The surface of ETV6 covered by this nanobody lies on the helices and loops of the bovine transcription factor's PNT domain. It combines a hydrophobic patch of methionine, alanine and leucine with a tyrosine and several acidic and basic side chains.

Target sequence: ALRMEEDSIRLPAHLRLQPMFWSRDDVAQWLKWAENEFSLRPIDSNTFEMNGKALLLLTKEDFRYRSPHSGDVLYELLQHILKQR

Starting nanobody (VHH): EVQLVESGGGVVQPGGSLRLSCAASGFTFSIDIMYWYRQAAGIERELIASIYLDGTAYYVDSVKGRFTISRDNSENTMYLQMNSLRAEDTGLYYCTALDFSGASSSSDDDLVYWGQGTLVTVSS

This is the structural model for those sequences.
Amino acid sequence: ALRMEEDSIRLPAHLRLQPMFWSRDDVAQWLKWAENEFSLRPIDSNTFEMNGKALLLLTKEDFRYRSPHSGDVLYELLQHILKQR
Amino acid sequence: EVQLVESGGGVVQPGGSLRLSCAASGFTFSIDIMYWYRQAAGIERELIASIYLDGTAYYVDSVKGRFTISRDNSENTMYLQMNSLRAEDTGLYYCTALDFSGASSSSDDDLVYWGQGTLVTVSS
Repeated sequence: ALRMEEDSIRLPAHLRLQPMFWSRDDVAQWLKWAENEFSLRPIDSNTFEMNGKALLLLTKEDFRYRSPHSGDVLYELLQHILKQR
Repeated sequence: EVQLVESGGGVVQPGGSLRLSCAASGFTFSIDIMYWYRQAAGIERELIASIYLDGTAYYVDSVKGRFTISRDNSENTMYLQMNSLRAEDTGLYYCTALDFSGASSSSDDDLVYWGQGTLVTVSS
């Protein structure tokens, strides 16, 4: 293809797959990456103990419920990642 | 093995009420979130309500104040009380469950389950 995919977010290489294909471990690594990249409060490893398929079903309200301090940021980050792909 | 079975659908007049049930079986008691979706002919499924294990519930604006979601955790059953029904509420109503404890293997993990639906018809 002539069009280059543009990645304005520097995800770790193993997370460049579509989020639909993320394993539970991939989601956990995404949370840790986001925590460090955006200087978020520590995110408990149990907060999103799910794979990408389940993660994508969650609403913004679900993110707020599970992570009151970081849920909005995580939700918006996930939407941004989906838009770039 | 794992099953979600909806019931309680039927034909009702505008302004009427129905109570839907979604009975879950085969789960290991980690159904964290349950949802009701509905699908009218020719339209994509839409989320209408969700409920957490602790009873926290969310509703889309079109049903807020008319529908009440609830769950009985001892029976793994979710309910949807639908009041003041309108013609636009007609559709096939599905329940969905997220089972975070039910992962078997990485290649076969299926954390999202759907029922087959129960039909609600609101007509004069």

Every structure and every effect on binding described here is computed, and none is measured. Residues are numbered sequentially along each chain, not by an antibody scheme.

In the starting design, Tyr35 of CDR1 and Tyr52 of CDR2 hydrogen-bond to target Asp62, while Asp54, Thr56 and Tyr58 of CDR2 cover target Tyr65 and Glu61. CDR3 lays Leu98, Phe100, Leu111 and Val112 across target Met50, Ala54 and Leu57, and its Asp110 pairs with target Lys53. All mutations are in the nanobody, and each mutant is built on and compared with the running best, initially this design.

With valine in place of Tyr52, phenylalanine in place of Asp54 and tyrosine in place of Thr96, predicted affinity falls. The new CDR2 side chains cannot make the old hydrogen bonds to target Asp62 and Tyr65. That may contribute, but the mutant has no reliable pose from which to read new contacts.

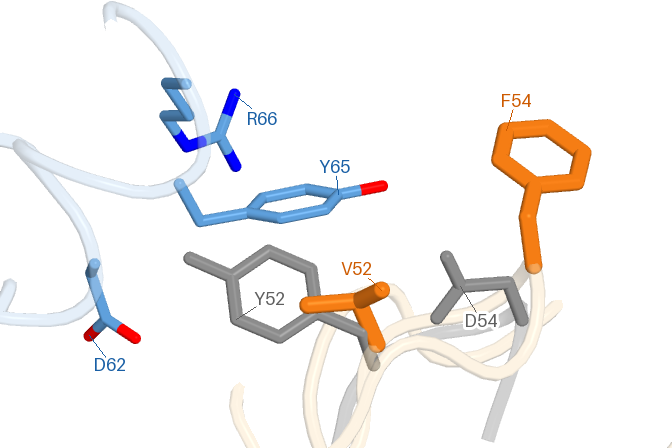
Valine in place of Tyr52 and phenylalanine in place of Asp54, with old side chains gray, new ones orange and target Asp62, Tyr65 and Arg66 blue. Here and below, any dashes link polar atoms that lie close in one sampled model; some don't hold up in repeat predictions, and the text doesn't count them.

Tyrosine in place of Asp32, glutamine in place of Tyr35 and tyrosine in place of Phe100 lower predicted affinity. The pose is uncertain, though glutamine may be too short to span target Leu57 and Asp62 as Tyr35 does.

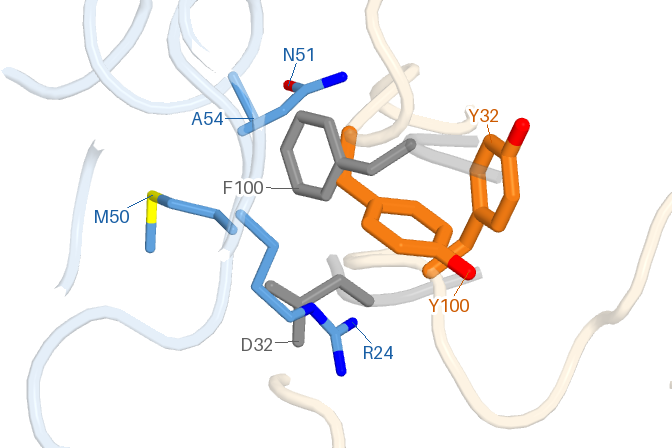
Tyrosines in place of Phe100 and Asp32, with target Arg24, Met50 and Asn51 and the old binder laid onto the new pose.

A mutant with leucine in place of Tyr35, serine in place of Phe100 and tyrosine in place of Leu111 is predicted to bind more weakly. It cannot be placed with confidence. Leucine has no hydroxyl for target Asp62 and serine offers little to target Met50, so both polar and nonpolar contacts plausibly suffer.

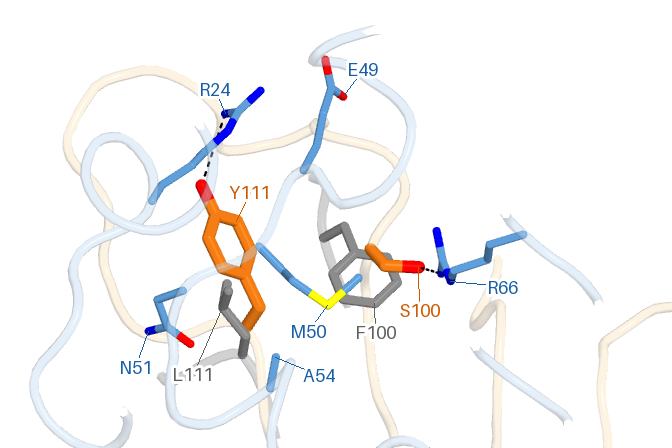
Tyrosine in place of Leu111 and serine in place of Phe100, with target Met50, Asn51 and Ala54.

Given lysine in place of Tyr52, valine in place of Asp54 and asparagine in place of Tyr58, computed binding goes down. CDR2 gives up the rings that rest on target Glu61, Asp62 and Tyr65. Lysine could in principle pair with those acids, but no dependable pose supports this.

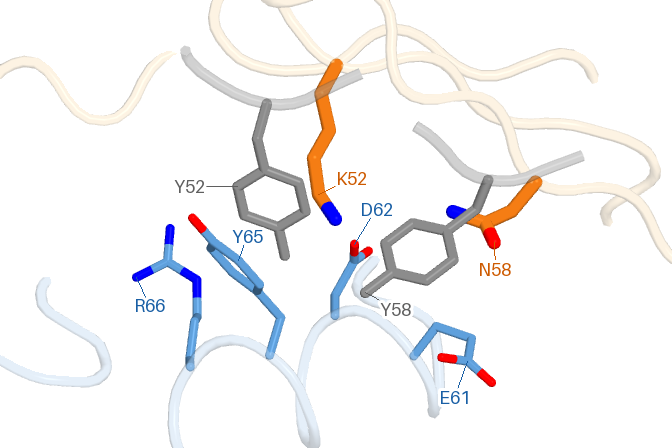
Lysine in place of Tyr52 and asparagine in place of Tyr58, with target Glu61, Asp62 and Tyr65.

With methionine in place of Tyr52, glutamine in place of Asp109 and isoleucine in place of Val112, predicted affinity decreases. Methionine cannot reproduce the tyrosine's hydrogen bonds to target Asp62, although the unresolved pose leaves the cause open. The starting design remains the running best.

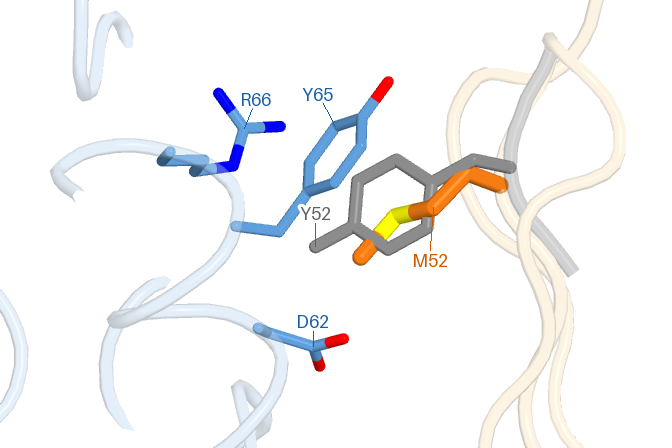
Methionine in place of Tyr52, with target Asp62, Tyr65 and Arg66.

With phenylalanine in place of Tyr58, leucine in place of Phe100 and glycine in place of Ser101, predicted affinity rises sharply. Phe58 keeps the contact with target Glu61 and also reaches target Tyr65. Leu100 still rests on target Met50, and Gly101, like the serine, makes no lasting contact. Elsewhere, Tyr52 gains a hydrogen bond to target Arg66 and Leu98 meets target Ala54. Smaller side chains may let the nanobody seat more closely, though no single mutation can be credited. All three are carried forward.

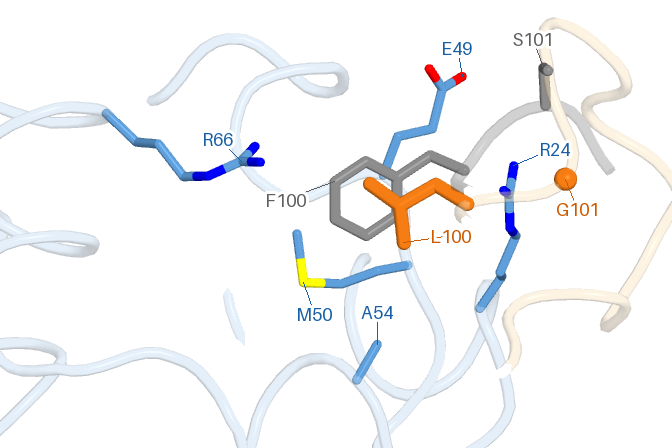
Leucine in place of Phe100 and glycine in place of Ser101, with target Arg24, Met50 and Arg66.

Histidine in place of Phe58, phenylalanine in place of Leu100 and tyrosine in place of Ser106 give a much lower predicted affinity. Phe100 reaches beyond target Met50 to target Leu58 and Arg66, but His58 loses target Tyr65 and Tyr52 loses its bond to target Arg66. The larger ring may win its contacts at its neighbours' expense.

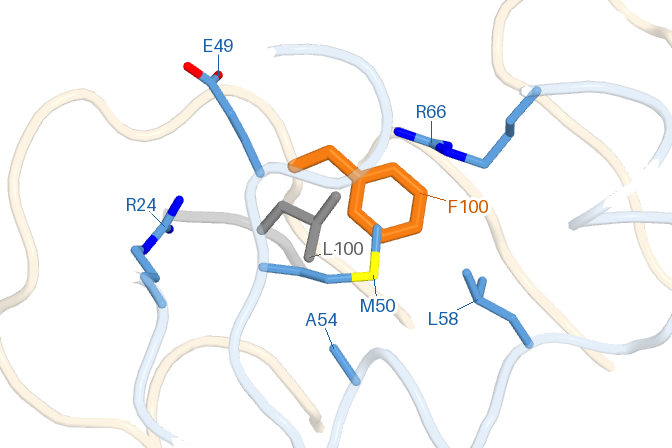
Phenylalanine in place of Leu100, with target Met50, Leu58 and Arg66.

For histidine in place of Phe58, arginine in place of Leu100 and tyrosine in place of Ser104, computed binding goes down steeply. His58 retains the phenylalanine's partners here, while the backbone hydrogen bond to target Arg24 passes from position 104 to 100. Arg100 abandons target Met50 and brings positive charge close to target Arg66, so lost packing and repulsion are likely contributors.

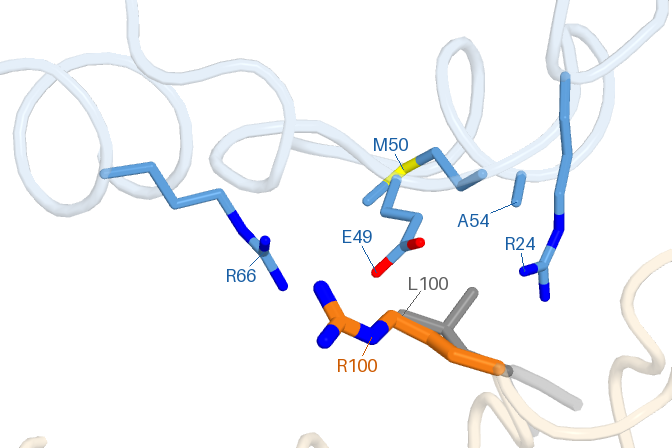
Arginine in place of Leu100, with target Arg24, Met50 and Arg66.

A mutant carrying proline in place of Ile33, histidine in place of Phe58 and phenylalanine in place of Leu100 is predicted to bind far more weakly. Its pose is too uncertain to interpret. Like the previous two mutants it replaces both Phe58 and Leu100, suggesting that at least one of them matters.

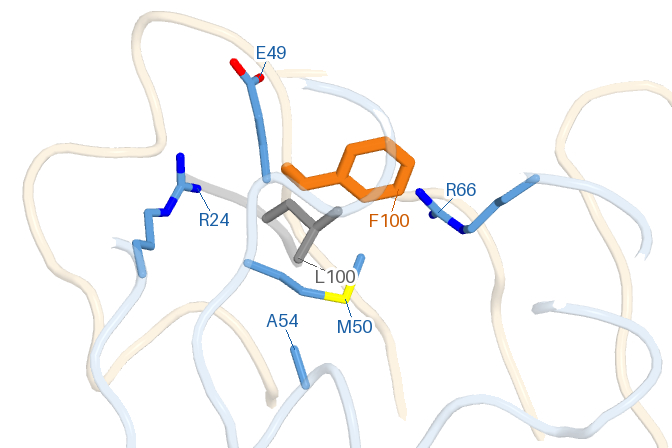
Phenylalanine in place of Leu100, with target Met50, Ala54 and Arg66.

Valine in place of Tyr52, phenylalanine in place of Thr56 and threonine in place of Asp108 leave predicted affinity essentially unchanged. Val52 forfeits the hydrogen bonds to target Asp62 and Arg66, but it and Phe56 still lie against target Tyr65. New backbone bonds from Gly101 and Gly102 to target Arg24 may compensate. Tyr52 thus appears replaceable in this setting, although the mutant is not kept.

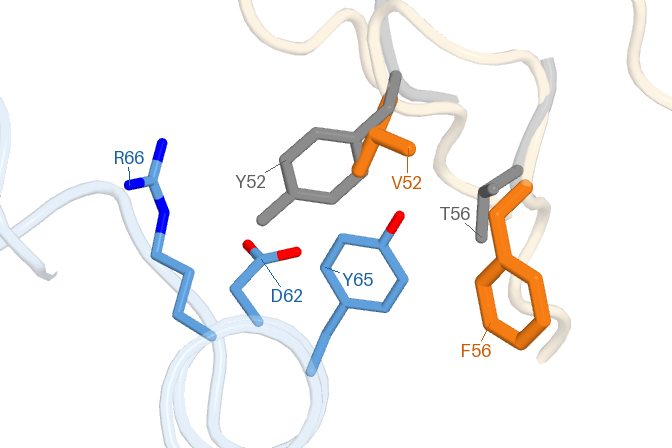
Valine in place of Tyr52 and phenylalanine in place of Thr56, with target Asp62, Tyr65 and Arg66.

With methionine in place of Tyr35, valine in place of Thr56 and phenylalanine in place of Val112, predicted affinity falls greatly. No trustworthy pose emerges. Methionine lacks the hydroxyl that bonds to target Asp62, and phenylalanine may be too bulky where valine fits against target Ala54 and Leu57.

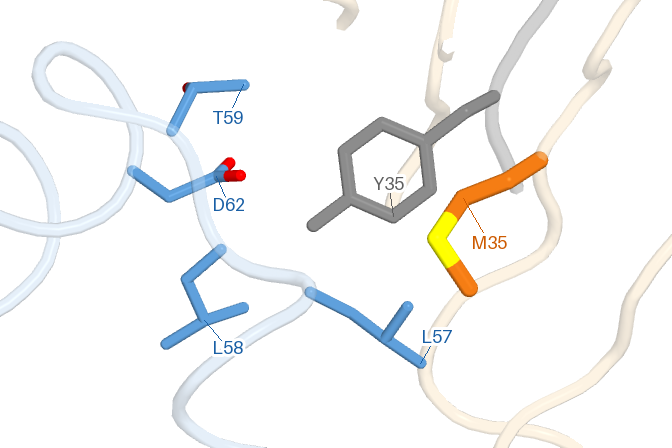
Methionine in place of Tyr35, with target Leu57, Thr59 and Asp62.

Leucine in place of Tyr35, glutamate in place of Tyr52 and lysine in place of Ser107 bring a large decrease in predicted affinity. Both tyrosines that bond to target Asp62 are gone, and glutamate would probably repel that acid in the old arrangement. The new placement is unreliable.

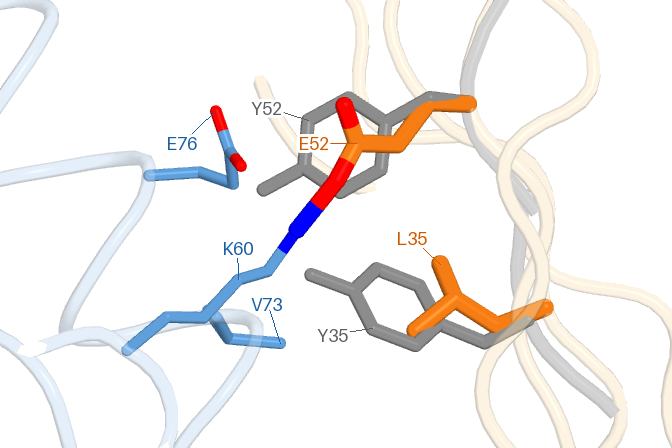
Glutamate in place of Tyr52 and leucine in place of Tyr35, with target Lys60, Val73 and Glu76 and the old binder laid onto the new pose.

With glutamine in place of Gly102 and glutamates in place of Ser104 and Ser105, computed binding stays about level. Neither glutamate engages the target steadily, and Gln102 only grazes target Arg24 and Glu49. The backbone bond from Ser104 to that arginine disappears, but Gly101 and Ser106 bond to the residue instead, suggesting an adaptable loop. The running best stands.

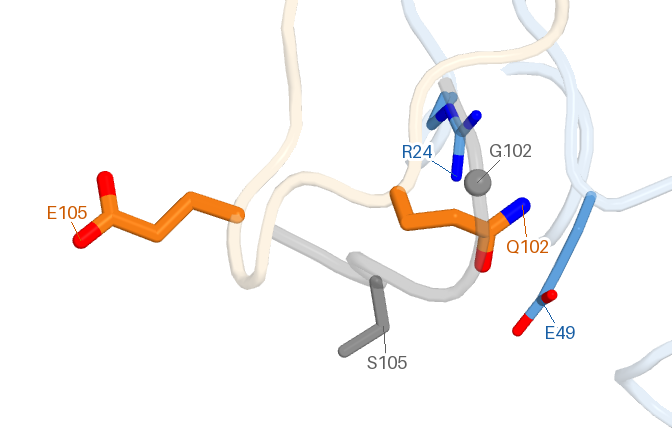
Glutamate in place of Ser105 and glutamine in place of Gly102, with target Arg24 and Glu49 and the old binder laid onto the new pose.

Given aspartate in place of Ile33, tryptophan in place of Tyr52 and methionine in place of Asp110, predicted affinity is far lower. Ile33 brushes target Asp62, so an acid there could be repelled, and tryptophan may not fit where Tyr52 bonds to target Asp62 and Arg66. Without a dependable pose, both explanations remain tentative.

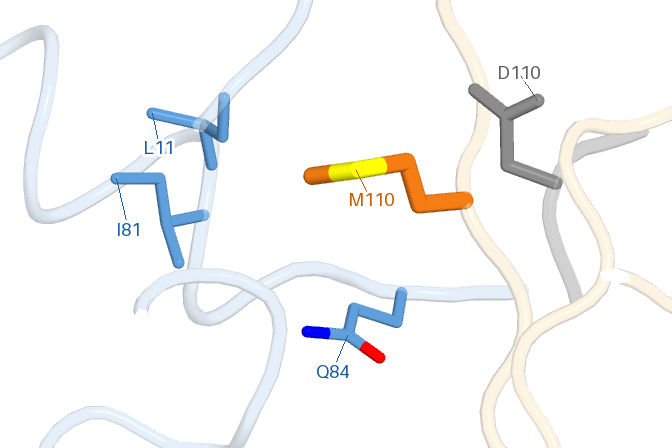
Methionine in place of Asp110, with target Leu11, Ile81 and Gln84 and the old binder laid onto the new pose.

For methionine in place of Leu98, tryptophan in place of Ser107 and leucine in place of Asp110, computed binding goes down. Met98 extends from target Ala54 to target Leu57 and Leu58, while Trp107 and Leu110 find no stable partner. Tyr35 loses target Leu57 and Tyr52 its bond to target Arg66, so the added bulk may displace useful contacts.

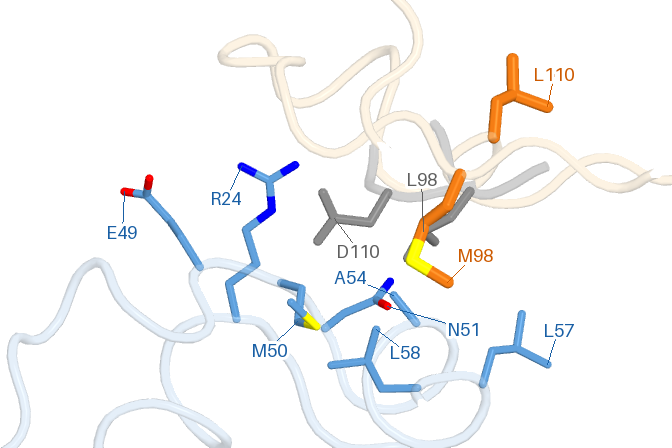
Methionine in place of Leu98 and leucine in place of Asp110, with target Asn51, Ala54, Leu57 and Leu58.

With glycine in place of Ser104, alanine in place of Ser105 and glutamate in place of Leu111, predicted affinity increases. Leu111 has no lasting partner in the running best, whereas Glu111 forms a salt bridge with target Lys53. The backbone bond to target Arg24 moves from position 104 to Gly102, and Thr56 gains a hydrogen bond to target Tyr65. The charge pair is a plausible contributor, though its effect is not isolated. This mutant becomes the running best.

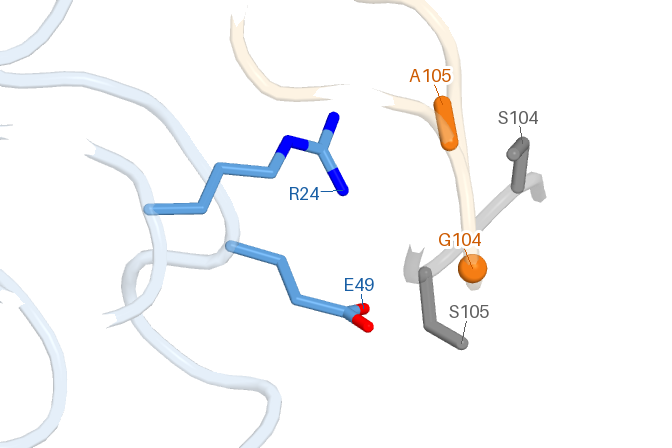
Alanine in place of Ser105 and glycine in place of Ser104, with target Arg24 and Glu49.

A mutant with prolines in place of Ile33, Gly102 and Ala103 is predicted to bind slightly more tightly. Pro33 and Pro103 only skim the target, like the residues they replace. Pro102 preserves the backbone bond to target Arg24 and Gly101 adds another, while Val112 loses target Leu57. Proline restricts the backbone and may steady CDR3 in a useful shape. All three prolines are kept.

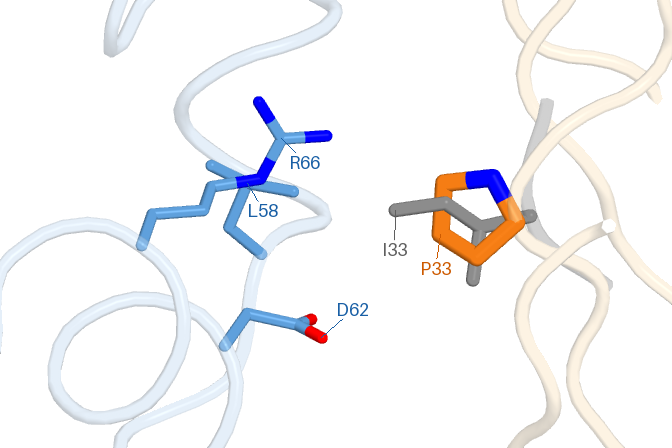
Proline in place of Ile33, with target Leu58, Asp62 and Arg66.

Tyrosine in place of Phe58, alanine in place of Gly101 and glycine in place of Pro103 lower predicted affinity slightly. Ala101 retains the backbone bond to target Arg24. Tyr58 keeps target Glu61 but loses target Tyr65, to which Thr56 no longer hydrogen-bonds, and Tyr35 and Leu47 leave target Thr59. The added hydroxyl or a looser CDR3 may shift the fit a little.

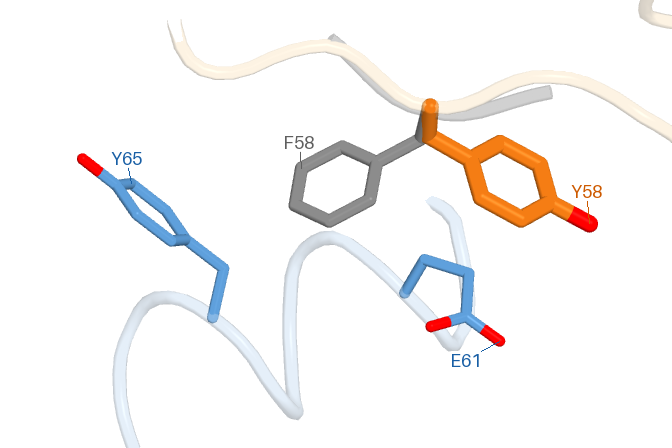
Tyrosine in place of Phe58, with target Glu61 and Tyr65.

With tryptophan in place of Asp54 and glutamines in place of Ala105 and Asp110, predicted affinity decreases. Trp54 gives up the hydrogen bond to target Tyr65 and finds no steady replacement. Gln110 still contacts target Met50 and Asn51 but cannot form the salt bridge that Asp110 now makes with target Arg24. These losses, with reduced packing on target Met50 and Leu57 elsewhere, seem to outweigh a new backbone bond from Gln105 to that arginine.

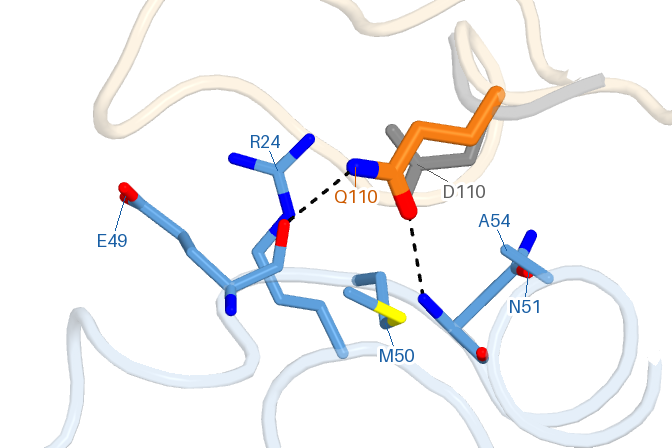
Glutamine in place of Asp110, with target Arg24, Glu49, Met50 and Asn51.

The best design overall is the three-proline mutant, which differs from the start by Pro33, Phe58, Leu100, Gly101, Pro102, Pro103, Gly104, Ala105 and Glu111. Its predicted affinity is far higher than that of the starting design, and its interface is modelled with confidence.

Final nanobody: EVQLVESGGGVVQPGGSLRLSCAASGFTFSIDPMYWYRQAAGIERELIASIYLDGTAFYVDSVKGRFTISRDNSENTMYLQMNSLRAEDTGLYYCTALDLGPPGASSDDDEVYWGQGTLVTVSS

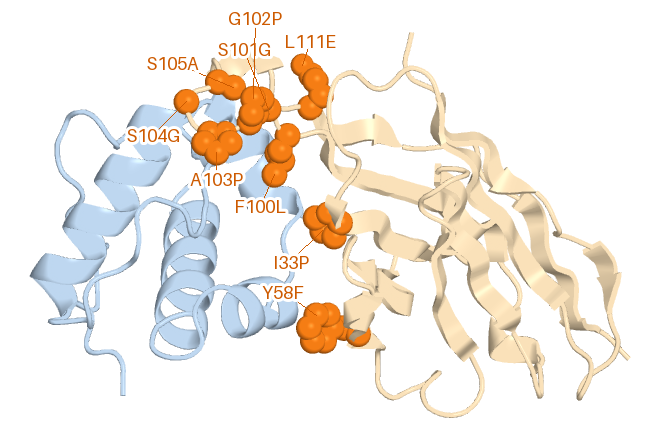
The whole final complex, with the target pale blue, the nanobody pale orange and the side chains that differ from the start as orange spheres.

Against this surface, the predictions favor a tyrosine at nanobody position 35, spanning target Leu57, Thr59 and Asp62; every mutant that replaces it fares worse, although always alongside other mutations. Around target Tyr65 they favor phenylalanine at 58 and hydrogen-bonding side chains at 52, 54 and 56, with some tolerance for nonpolar ones at 52 and 56. Target Met50, Ala54 and Leu57 suit moderate aliphatic side chains, here leucines at 98 and 100. Acids at 110 and 111 complement target Arg24 and Lys53, while a glycine- and proline-rich stretch at 101 to 104 offers its backbone to that arginine. The predictions argue against like charges near target Asp62 or Arg66, and against bulkier side chains on the hydrophobic patch, whose extra contacts can come at the cost of existing ones.